The target is the F subunit of a vacuolar H+-transporting two-sector ATPase from Betaproteobacteria: MTGPVYIGDEISAAGWRLTGVRVSTPGPGRETEAFASARGRASLVLVSAAVAARIDAAALSTAAGALTPLMLVLPDPQGEVETPGLAGRLRTQLGLEG
The starting binder, a 90-residue helical miniprotein and the first reference, is: NQLKRLNYWVLDEAKDKVDPDVAKDYKDAIDSGDIKKIRKALEKLRKAAKKARKEARKSGDEEAARILSFLIPLISILIYMYKQAEKANS

The predicted pose of the binder on its target:
Amino acid sequence: MTGPVYIGDEISAAGWRLTGVRVSTPGPGRETEAFASARGRASLVLVSAAVAARIDAAALSTAAGALTPLMLVLPDPQGEVETPGLAGRLRTQLGLEG
Amino acid sequence: NQLKRLNYWVLDEAKDKVDPDVAKDYKDAIDSGDIKKIRKALEKLRKAAKKARKEARKSGDEEAARILSFLIPLISILIYMYKQAEKANS
């Protein structure tokens, strides 16, 4: 199983599905479960910023340190204005450099 | 680090479908660790991927077209992330 999986909201998921990406749109309280499931069946997991904020921090930390599957937390598409420290936060959420 | 590994993953998915010189430049940029070189190579890769997708659609290569269709937005996200990283290092 070598395809990517997208986890996020239904509107964004529809876009990713058109590109052939498998999608998961977990409801409230199901985010960590959906993340764990996606990690078991994908080579790359794309996670929306909103869903990532609701995943257990321990699960994200474990995924960030793992060799496989790869994980990318997507930037918030609704942010129209740059926020200070975005680049630093992106580096930090990938788990490696301060 | 995971970002570097993600770039190699994208390279592996794209390299047999795009101009080999573009793929080599991207590999060299990743190897260098220079975030500006990587961002510039990703921009060239996106152009090459769009061209390759057009050619795949014309030749009826649906599998290549599908792979390139998901790579293009992923490359765009990586370009954005590297642009943000460049701002932090300026």
Every structure and every binding outcome described here is computed; none has been measured in a laboratory.

The first round combines N1S + S76P + A88E. In the reference, the binder's N1, in the loop before helix 1, makes only a light contact with target E97. S76 and A88, both in helix 4, have no steady contact with the target. Assuming the binder acquires N1S + S76P + A88E, the complex with the target is predicted to be about as stable as before, so the reference stays. S1 now grazes target T92, Q93 and G95, E88 grazes A87, and the binder's L3 settles against Q93. The likely reason for so little change is that all three mutations sit where the binder has little hold on the target.

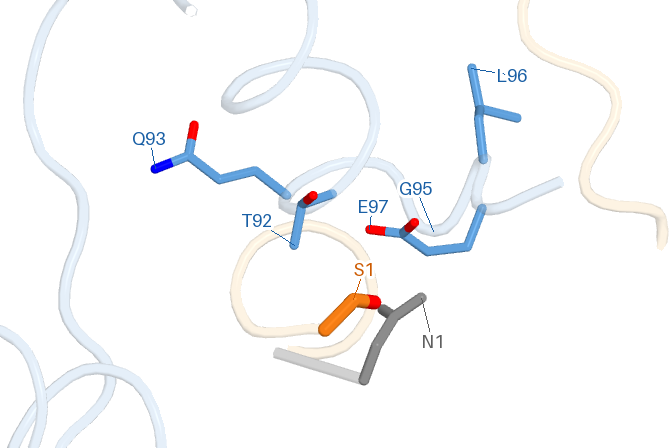
N1S at the binder's start, with the old side chain in gray, the new one in orange and target residues T92, Q93, G95, L96 and E97 in blue. Here and below, any dashes link polar atoms that lie close in one sampled model; the text goes by what most predictions agree on, which may be fewer bonds.

The next round tries N1F + Q2E on the same reference. N1 is the lightly placed loop residue; Q2, at the start of helix 1, does more. Its side chain hydrogen-bonds to the backbone of target A63 and A66 and rests against A64. My guess is that N1F + Q2E weakens binding, and the reference is kept. In the model the binder shifts, F1 finds no steady contact, and E2 is left with faint touches on A64 and M71. Glutamate is close to glutamine in size but carries a negative charge, which probably suits this stretch of backbone less well.

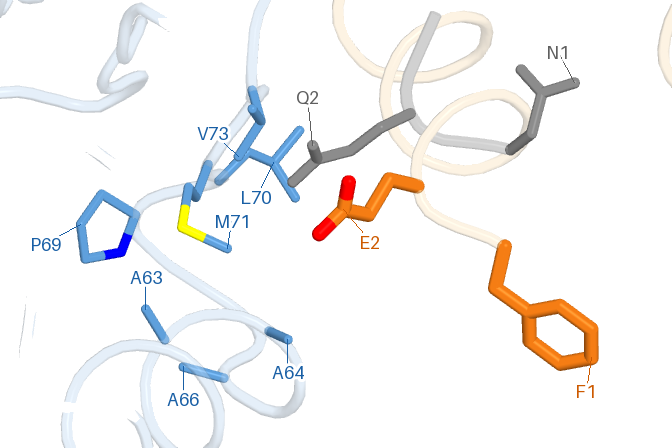
Q2E and N1F beside target residues A63, A64, A66, P69, L70, M71 and V73.

Q2 changes again in the following round, now as Q2K + F70A. The reference glutamine has the backbone hydrogen bonds just described, while F70, in helix 4, lies against target P4 and V21. Per the model, Q2K + F70A probably lowers affinity for the target by a large margin, and the reference does not move. The predicted complex is too uncertain for new contacts to be read. Alanine offers far less nonpolar surface than phenylalanine, which may be part of the loss, but lysine at position 2 may share the blame.

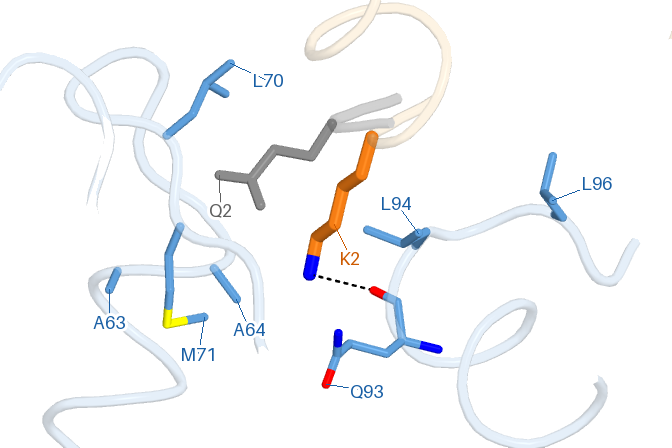
Q2K near target residues A63, A64, L70, M71, Q93, L94 and L96.

Another round joins N1D + R66E + A88Q. In the reference, N1 lightly meets target E97, R66 in helix 4 lightly meets T19, and A88 meets nothing steadily. Assuming the binder acquires N1D + R66E + A88Q, the complex with the target is predicted to be much less stable, so the reference remains. No placement is reliable enough to show what the new side chains do. The old contacts are too slight to explain so large a drop; the added negative charge, one of them close to the target's own E97, is only a possible cause.

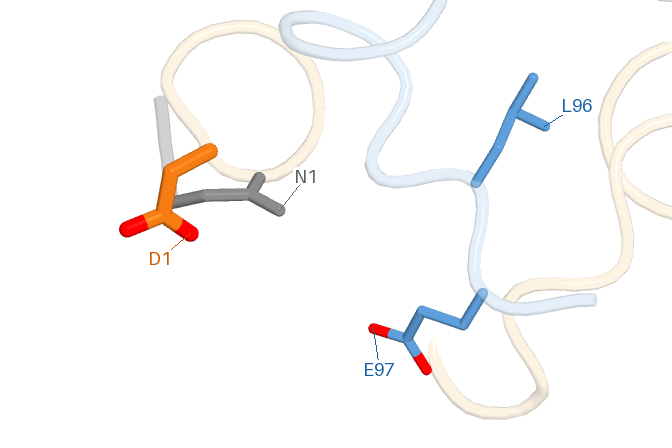
N1D near target residues L96 and E97.

Position 2 returns in Q2V + P73T. Q2 still supplies side-chain hydrogen bonds to the backbone of target A63 and A66, and P73, in helix 4, sits against W16. My guess is that Q2V + P73T weakens binding, and the starting design is still the reference. The predicted pose is again too unsure to give contacts. Valine's side chain cannot form hydrogen bonds, so the links to A63 and A66 would go, though the change at 73 prevents a clean reading.

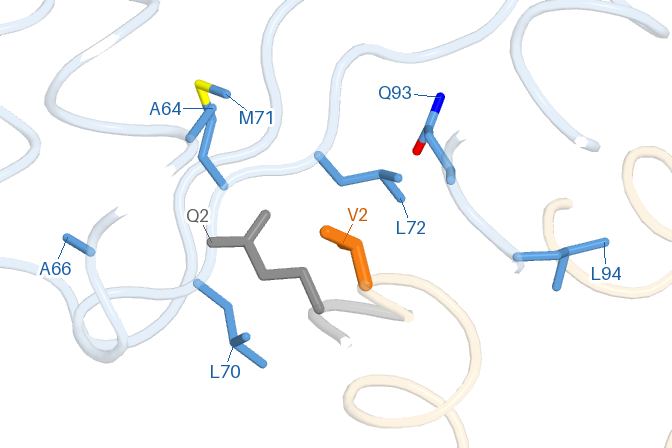
Q2V near target residues A64, A66, L70, M71, L72, Q93 and L94.

The mutations R5W + M81I come next. R5, in helix 1, hydrogen-bonds through its side chain to the backbone of target L67 and lies along L67 and L70. M81, in helix 4, covers L72. Per the model, R5W + M81I probably lowers affinity for the target, and strongly; the reference is unchanged. The new arrangement cannot be trusted in detail. A plausible reason is that tryptophan replaces a long, charged, flexible side chain with a bulky ring, a poor substitute where arginine combines polar and nonpolar contact.

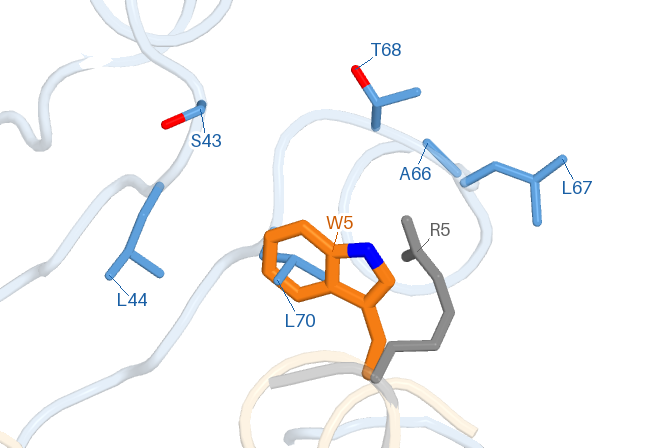
R5W laid onto the earlier design's pose, near target residues S43, L44, A66, L67, T68 and L70.

This round turns to helix 4 with P73L + I77W. In the reference, P73 rests on target W16, and I77 contacts W16 and L74. Assuming the binder acquires P73L + I77W, the complex with the target is predicted to be more stable, and this double mutant becomes the new reference. L73 keeps the contact with W16, while W77 keeps W16 and L74 and adds P75 and P77. The binder also shifts, bringing L3 against Q93 and R66 against T19 and G20. Tryptophan's broad aromatic surface probably suits this patch of tryptophan, leucine and prolines, though the pair is not separated.

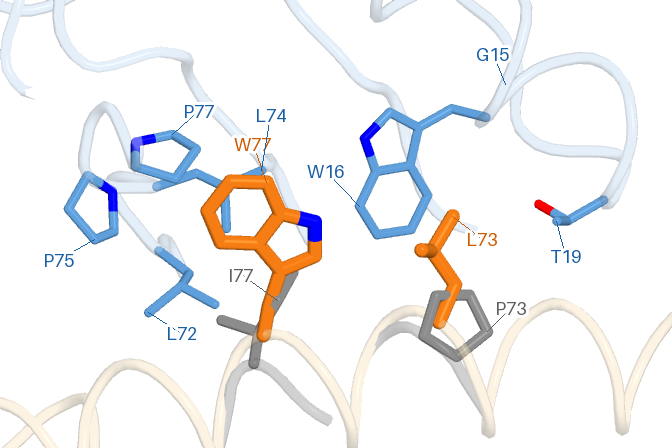
I77W and P73L near target residues G15, W16, T19, L72, L74, P75 and P77.

On that new reference, the next round applies L6A + W9Y + R66M. L6 and W9 are in helix 1: L6 touches target L44 and L72, and W9 covers L44 and L70. R66, in helix 4, lies against T19 and G20. My guess is that L6A + W9Y + R66M strengthens binding, and the triple mutant becomes the reference. A6 keeps only L72. Y9 hydrogen-bonds to S43 and lies against S43 and L44, and M66 holds on to T19 and G20. M81 gains L90, while Q2 loses its hydrogen bonds to A63 and A66. Tyrosine pairs an aromatic ring with a hydroxyl, which may suit a spot with both a serine and a leucine; the share of each mutation is unknown.

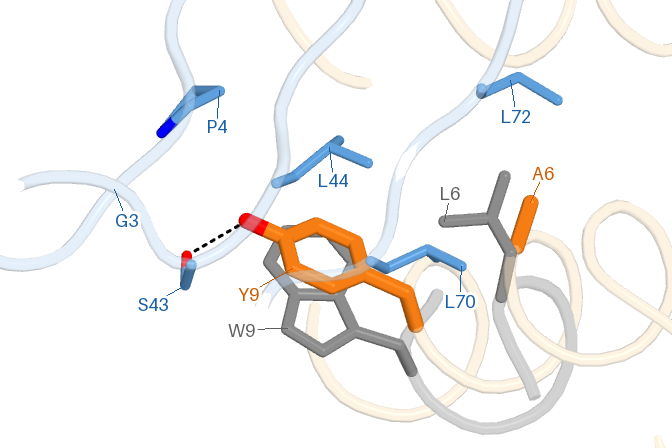
W9Y and L6A near target residues G3, P4, S43, L44, L70 and L72.

The round after this tests M66E + F70L, both in helix 4. In the reference, M66 covers target T19 and G20, and F70 now reaches P4, W16 and V21. Per the model, M66E + F70L probably lowers affinity for the target by a wide margin, so the reference holds. The model cannot place the variant with confidence. Glutamate puts a charge where methionine is nonpolar, and leucine lacks phenylalanine's aromatic ring; either could contribute.

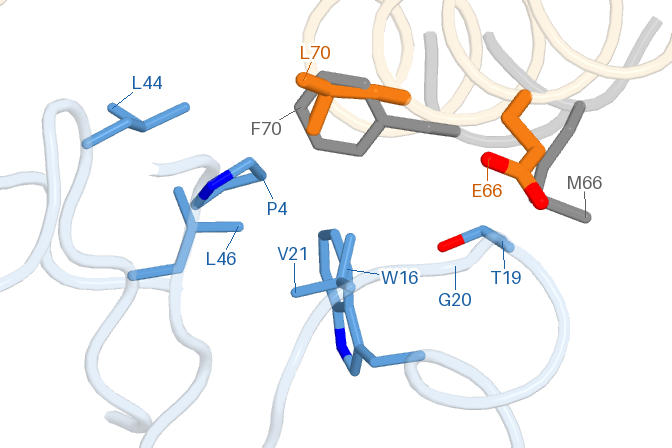
F70L and M66E near target residues P4, W16, T19, G20, V21, L44 and L46.

Two starting residues come back in Y9W + W77I. The reference has Y9 bonded to target S43 and resting on S43 and L44, with W77 spread over W16, L74, P75 and P77. Assuming the binder acquires Y9W + W77I, the complex with the target is predicted to be far less stable, and the reference is retained. W9 returns to L44 and L70 without the S43 hydrogen bond. I77 keeps W16 and L74 but gives up both prolines, and R5 no longer lies against L67. The smaller isoleucine probably covers too little here, and the lost polar contact at 9 may add to the cost.

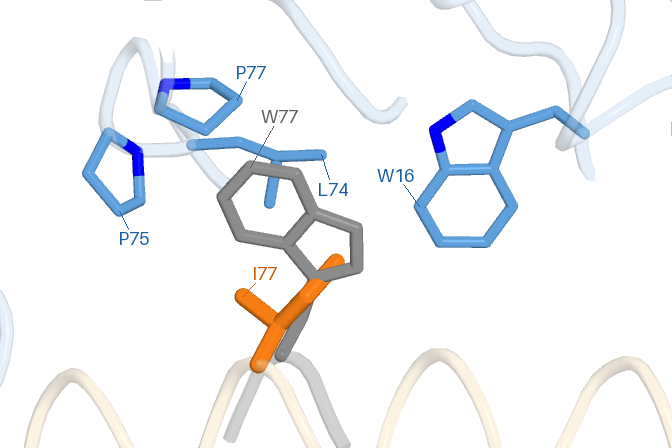
W77I near target residues W16, L74, P75 and P77.

F70L appears again, this time with A85V. F70 contacts target P4, W16 and V21 in the reference, and A85, further along helix 4, contacts L94. My guess is that F70L + A85V weakens binding substantially; the reference stands. No dependable set of new contacts emerges. The loss of aromatic surface at 70 is a reasonable suspect, but valine's extra bulk at 85 cannot be ruled out.

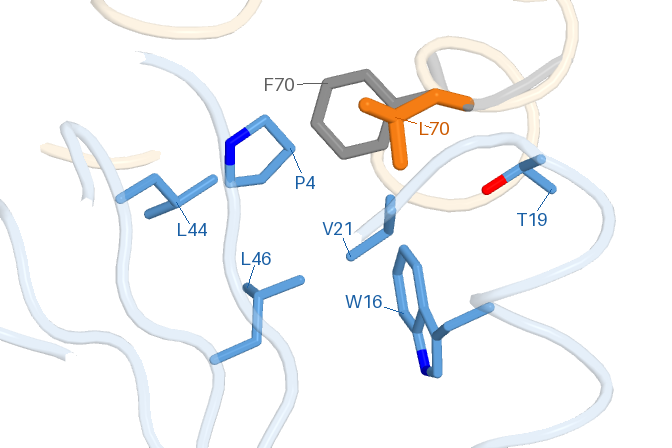
F70L laid onto the earlier design's pose, near target residues P4, W16, T19, V21, L44 and L46.

W77I also returns, in I38M + S69G + W77I. I38, in helix 3, has no steady contact with the target. S69, in helix 4, sits against T19, and W77 covers W16, L74, P75 and P77. Per the model, I38M + S69G + W77I probably lowers affinity for the target by a large amount, leaving the reference as it is. The pose shifts. G69 only skims T19 and L94, I77 again misses the prolines, and M38 stays clear of the target. L3 and Y82 both lose L94, and M81 loses L90. Less side-chain surface at both 69 and 77 is the likely reason, with no way to divide it.

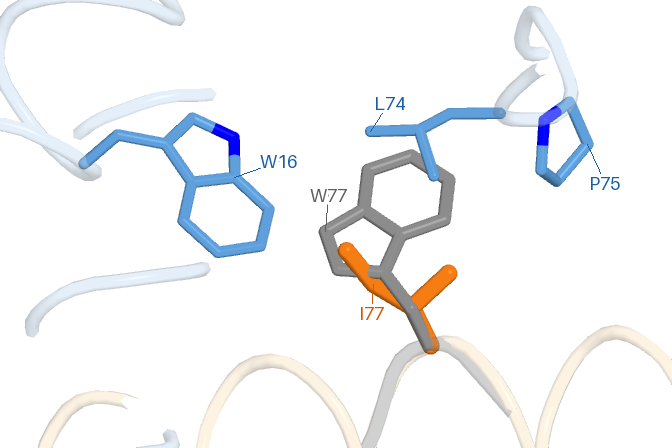
W77I, with the old binder laid onto the new pose, near target residues W16, L74 and P75.

The next pair is N1D + L73P, which puts the starting proline back at 73. In the reference, N1 brushes target Q93, L94 and G95, and L73 rests on W16 and T19. Assuming the binder acquires N1D + L73P, the complex with the target is predicted to be much less stable, and the reference is not replaced. The predicted pose is too doubtful to interpret. Proline offers less nonpolar surface than leucine to W16 and T19, a possible reason, though N1D is present too.

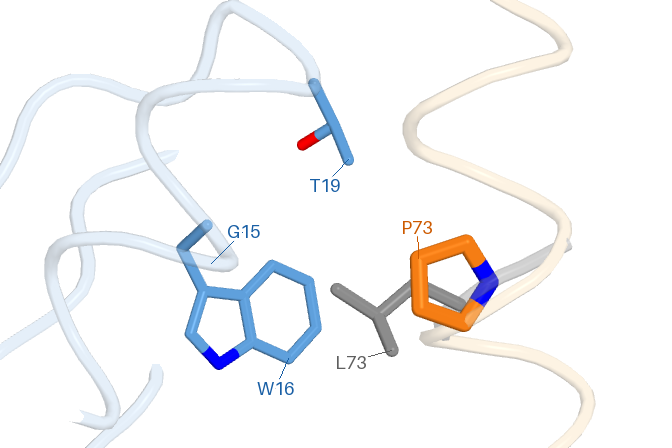
L73P laid onto the earlier design's pose, near target residues G15, W16 and T19.

Helix 1 is changed twice in L3F + Y9H. The backbone of L3 hydrogen-bonds with the backbone of target Q93, and its side chain lies against Q93 and L94. Y9 has its hydrogen bond to S43 and its contact with L44. My guess is that L3F + Y9H weakens binding severely, so the reference persists. Nothing certain can be said about where the new side chains go. Histidine is smaller and more polar than tyrosine, perhaps a poorer cover for L44, but L3F may matter as well.

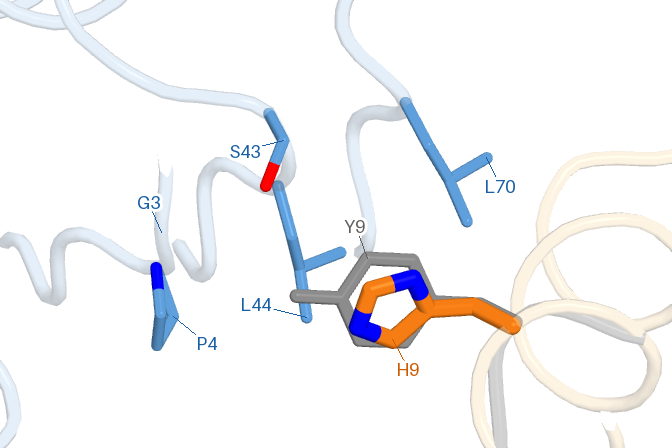
Y9H laid onto the earlier design's pose, near target residues G3, P4, S43, L44 and L70.

Another round makes L42H + Y82T. L42, in helix 3, has no steady contact with the target, while Y82, in helix 4, lies against L94. Per the model, L42H + Y82T probably boosts affinity for the target, and the double mutant becomes the reference. Yet neither H42 nor T82 has a steady target contact, and L3 loses L94 while M81 loses L90. The contacts only shrink, so they do not explain the gain.

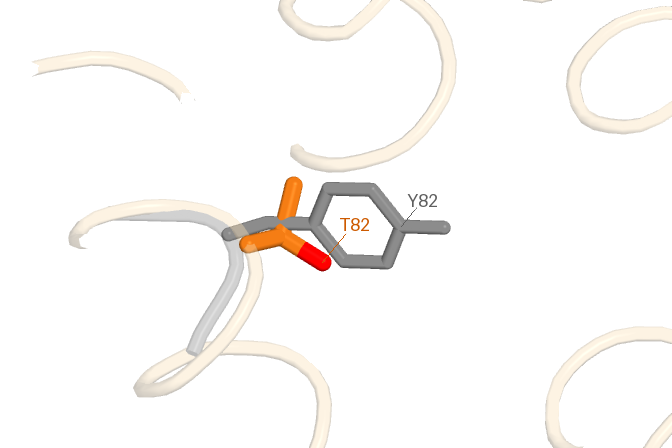
Y82T, with the old binder laid onto the new pose; no target residue is close enough to be drawn.

On this reference, N1D + I67E is tried. Neither N1 nor I67, which is in helix 4, has a steady contact with the target. Assuming the binder acquires N1D + I67E, the complex with the target is predicted to be less stable, and the reference is kept. D1 picks up faint touches on T92, Q93, L94 and G95, and E67 reaches nothing. Contacts do not account for the loss; swapping a nonpolar isoleucine for a charged glutamate may instead disturb the binder's own packing.

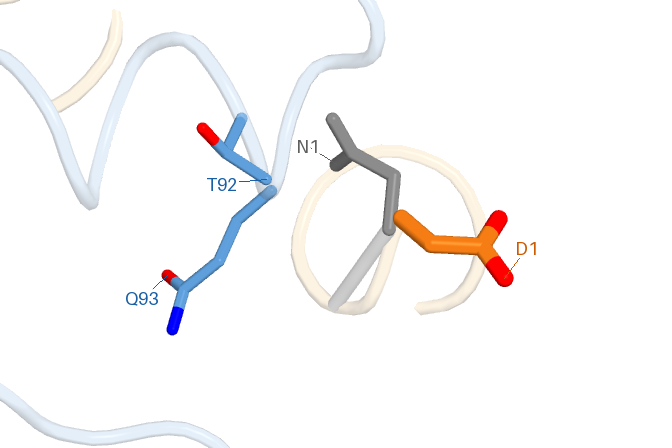
N1D, with the old binder laid onto the new pose, near target residues T92 and Q93.

The round D12N + K15R + R57E changes two residues in helix 1 and one in helix 3, none of which has a steady contact with the target. My guess is that D12N + K15R + R57E leaves binding about unchanged, and the reference stays in place. The new side chains remain clear of the target, although L73 gains a contact with L94. Distance from the interface probably explains the small effect, even with a charge reversed at 57.

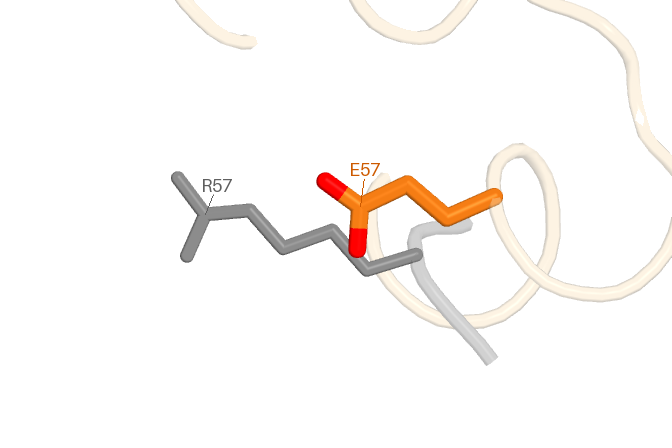
R57E in helix 3; no target residue is close enough to be drawn.

The best design overall is the one reached with L42H + Y82T, predicted to bind far better than the start. It carries L6A, W9Y, L42H, R66M, P73L, I77W and Y82T: NQLKRANYYVLDEAKDKVDPDVAKDYKDAIDSGDIKKIRKAHEKLRKAAKKARKEARKSGDEEAAMILSFLILLISWLIYMTKQAEKANS

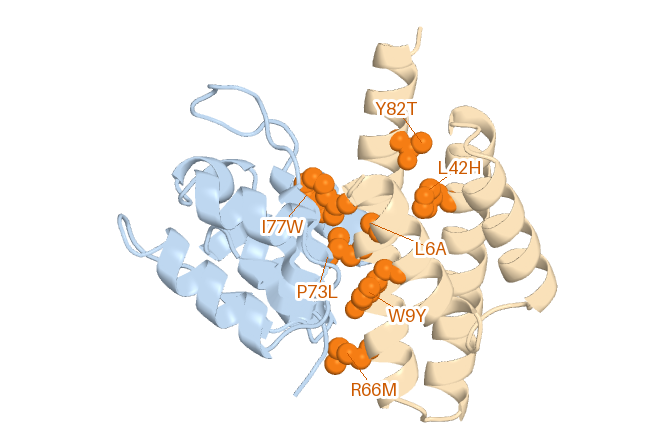
The whole final complex, with the target in pale blue, the binder in pale orange and the side chains that differ from the start as orange spheres.

For this target, the predictions favor a binder that holds on through helices 1 and 4. In helix 4, position 77 calls for a broad aromatic side chain over target W16, L74 and P75; both returns to isoleucine come with large predicted losses. Position 70 favors phenylalanine against P4, W16, V21 and L44, since alanine and leucine appear only in much weaker variants. Position 73 favors leucine against W16 and T19, and position 66 a nonpolar methionine by T19 and G20, with glutamate best avoided. In helix 1, position 9 favors tyrosine, which meets both S43 and the leucines beside it. Position 5 favors arginine, bonded to the backbone of A66 and L67. Position 2 favors glutamine, whose side chain in the final model bonds to the backbone of V73; glutamate, lysine and valine all accompany predicted losses. Position 6 can be as small as alanine. Nearly all these lessons come from combined mutations, so they are leanings, not isolated effects. Nor is a higher contact count a safe guide: the last improvement gives contacts up.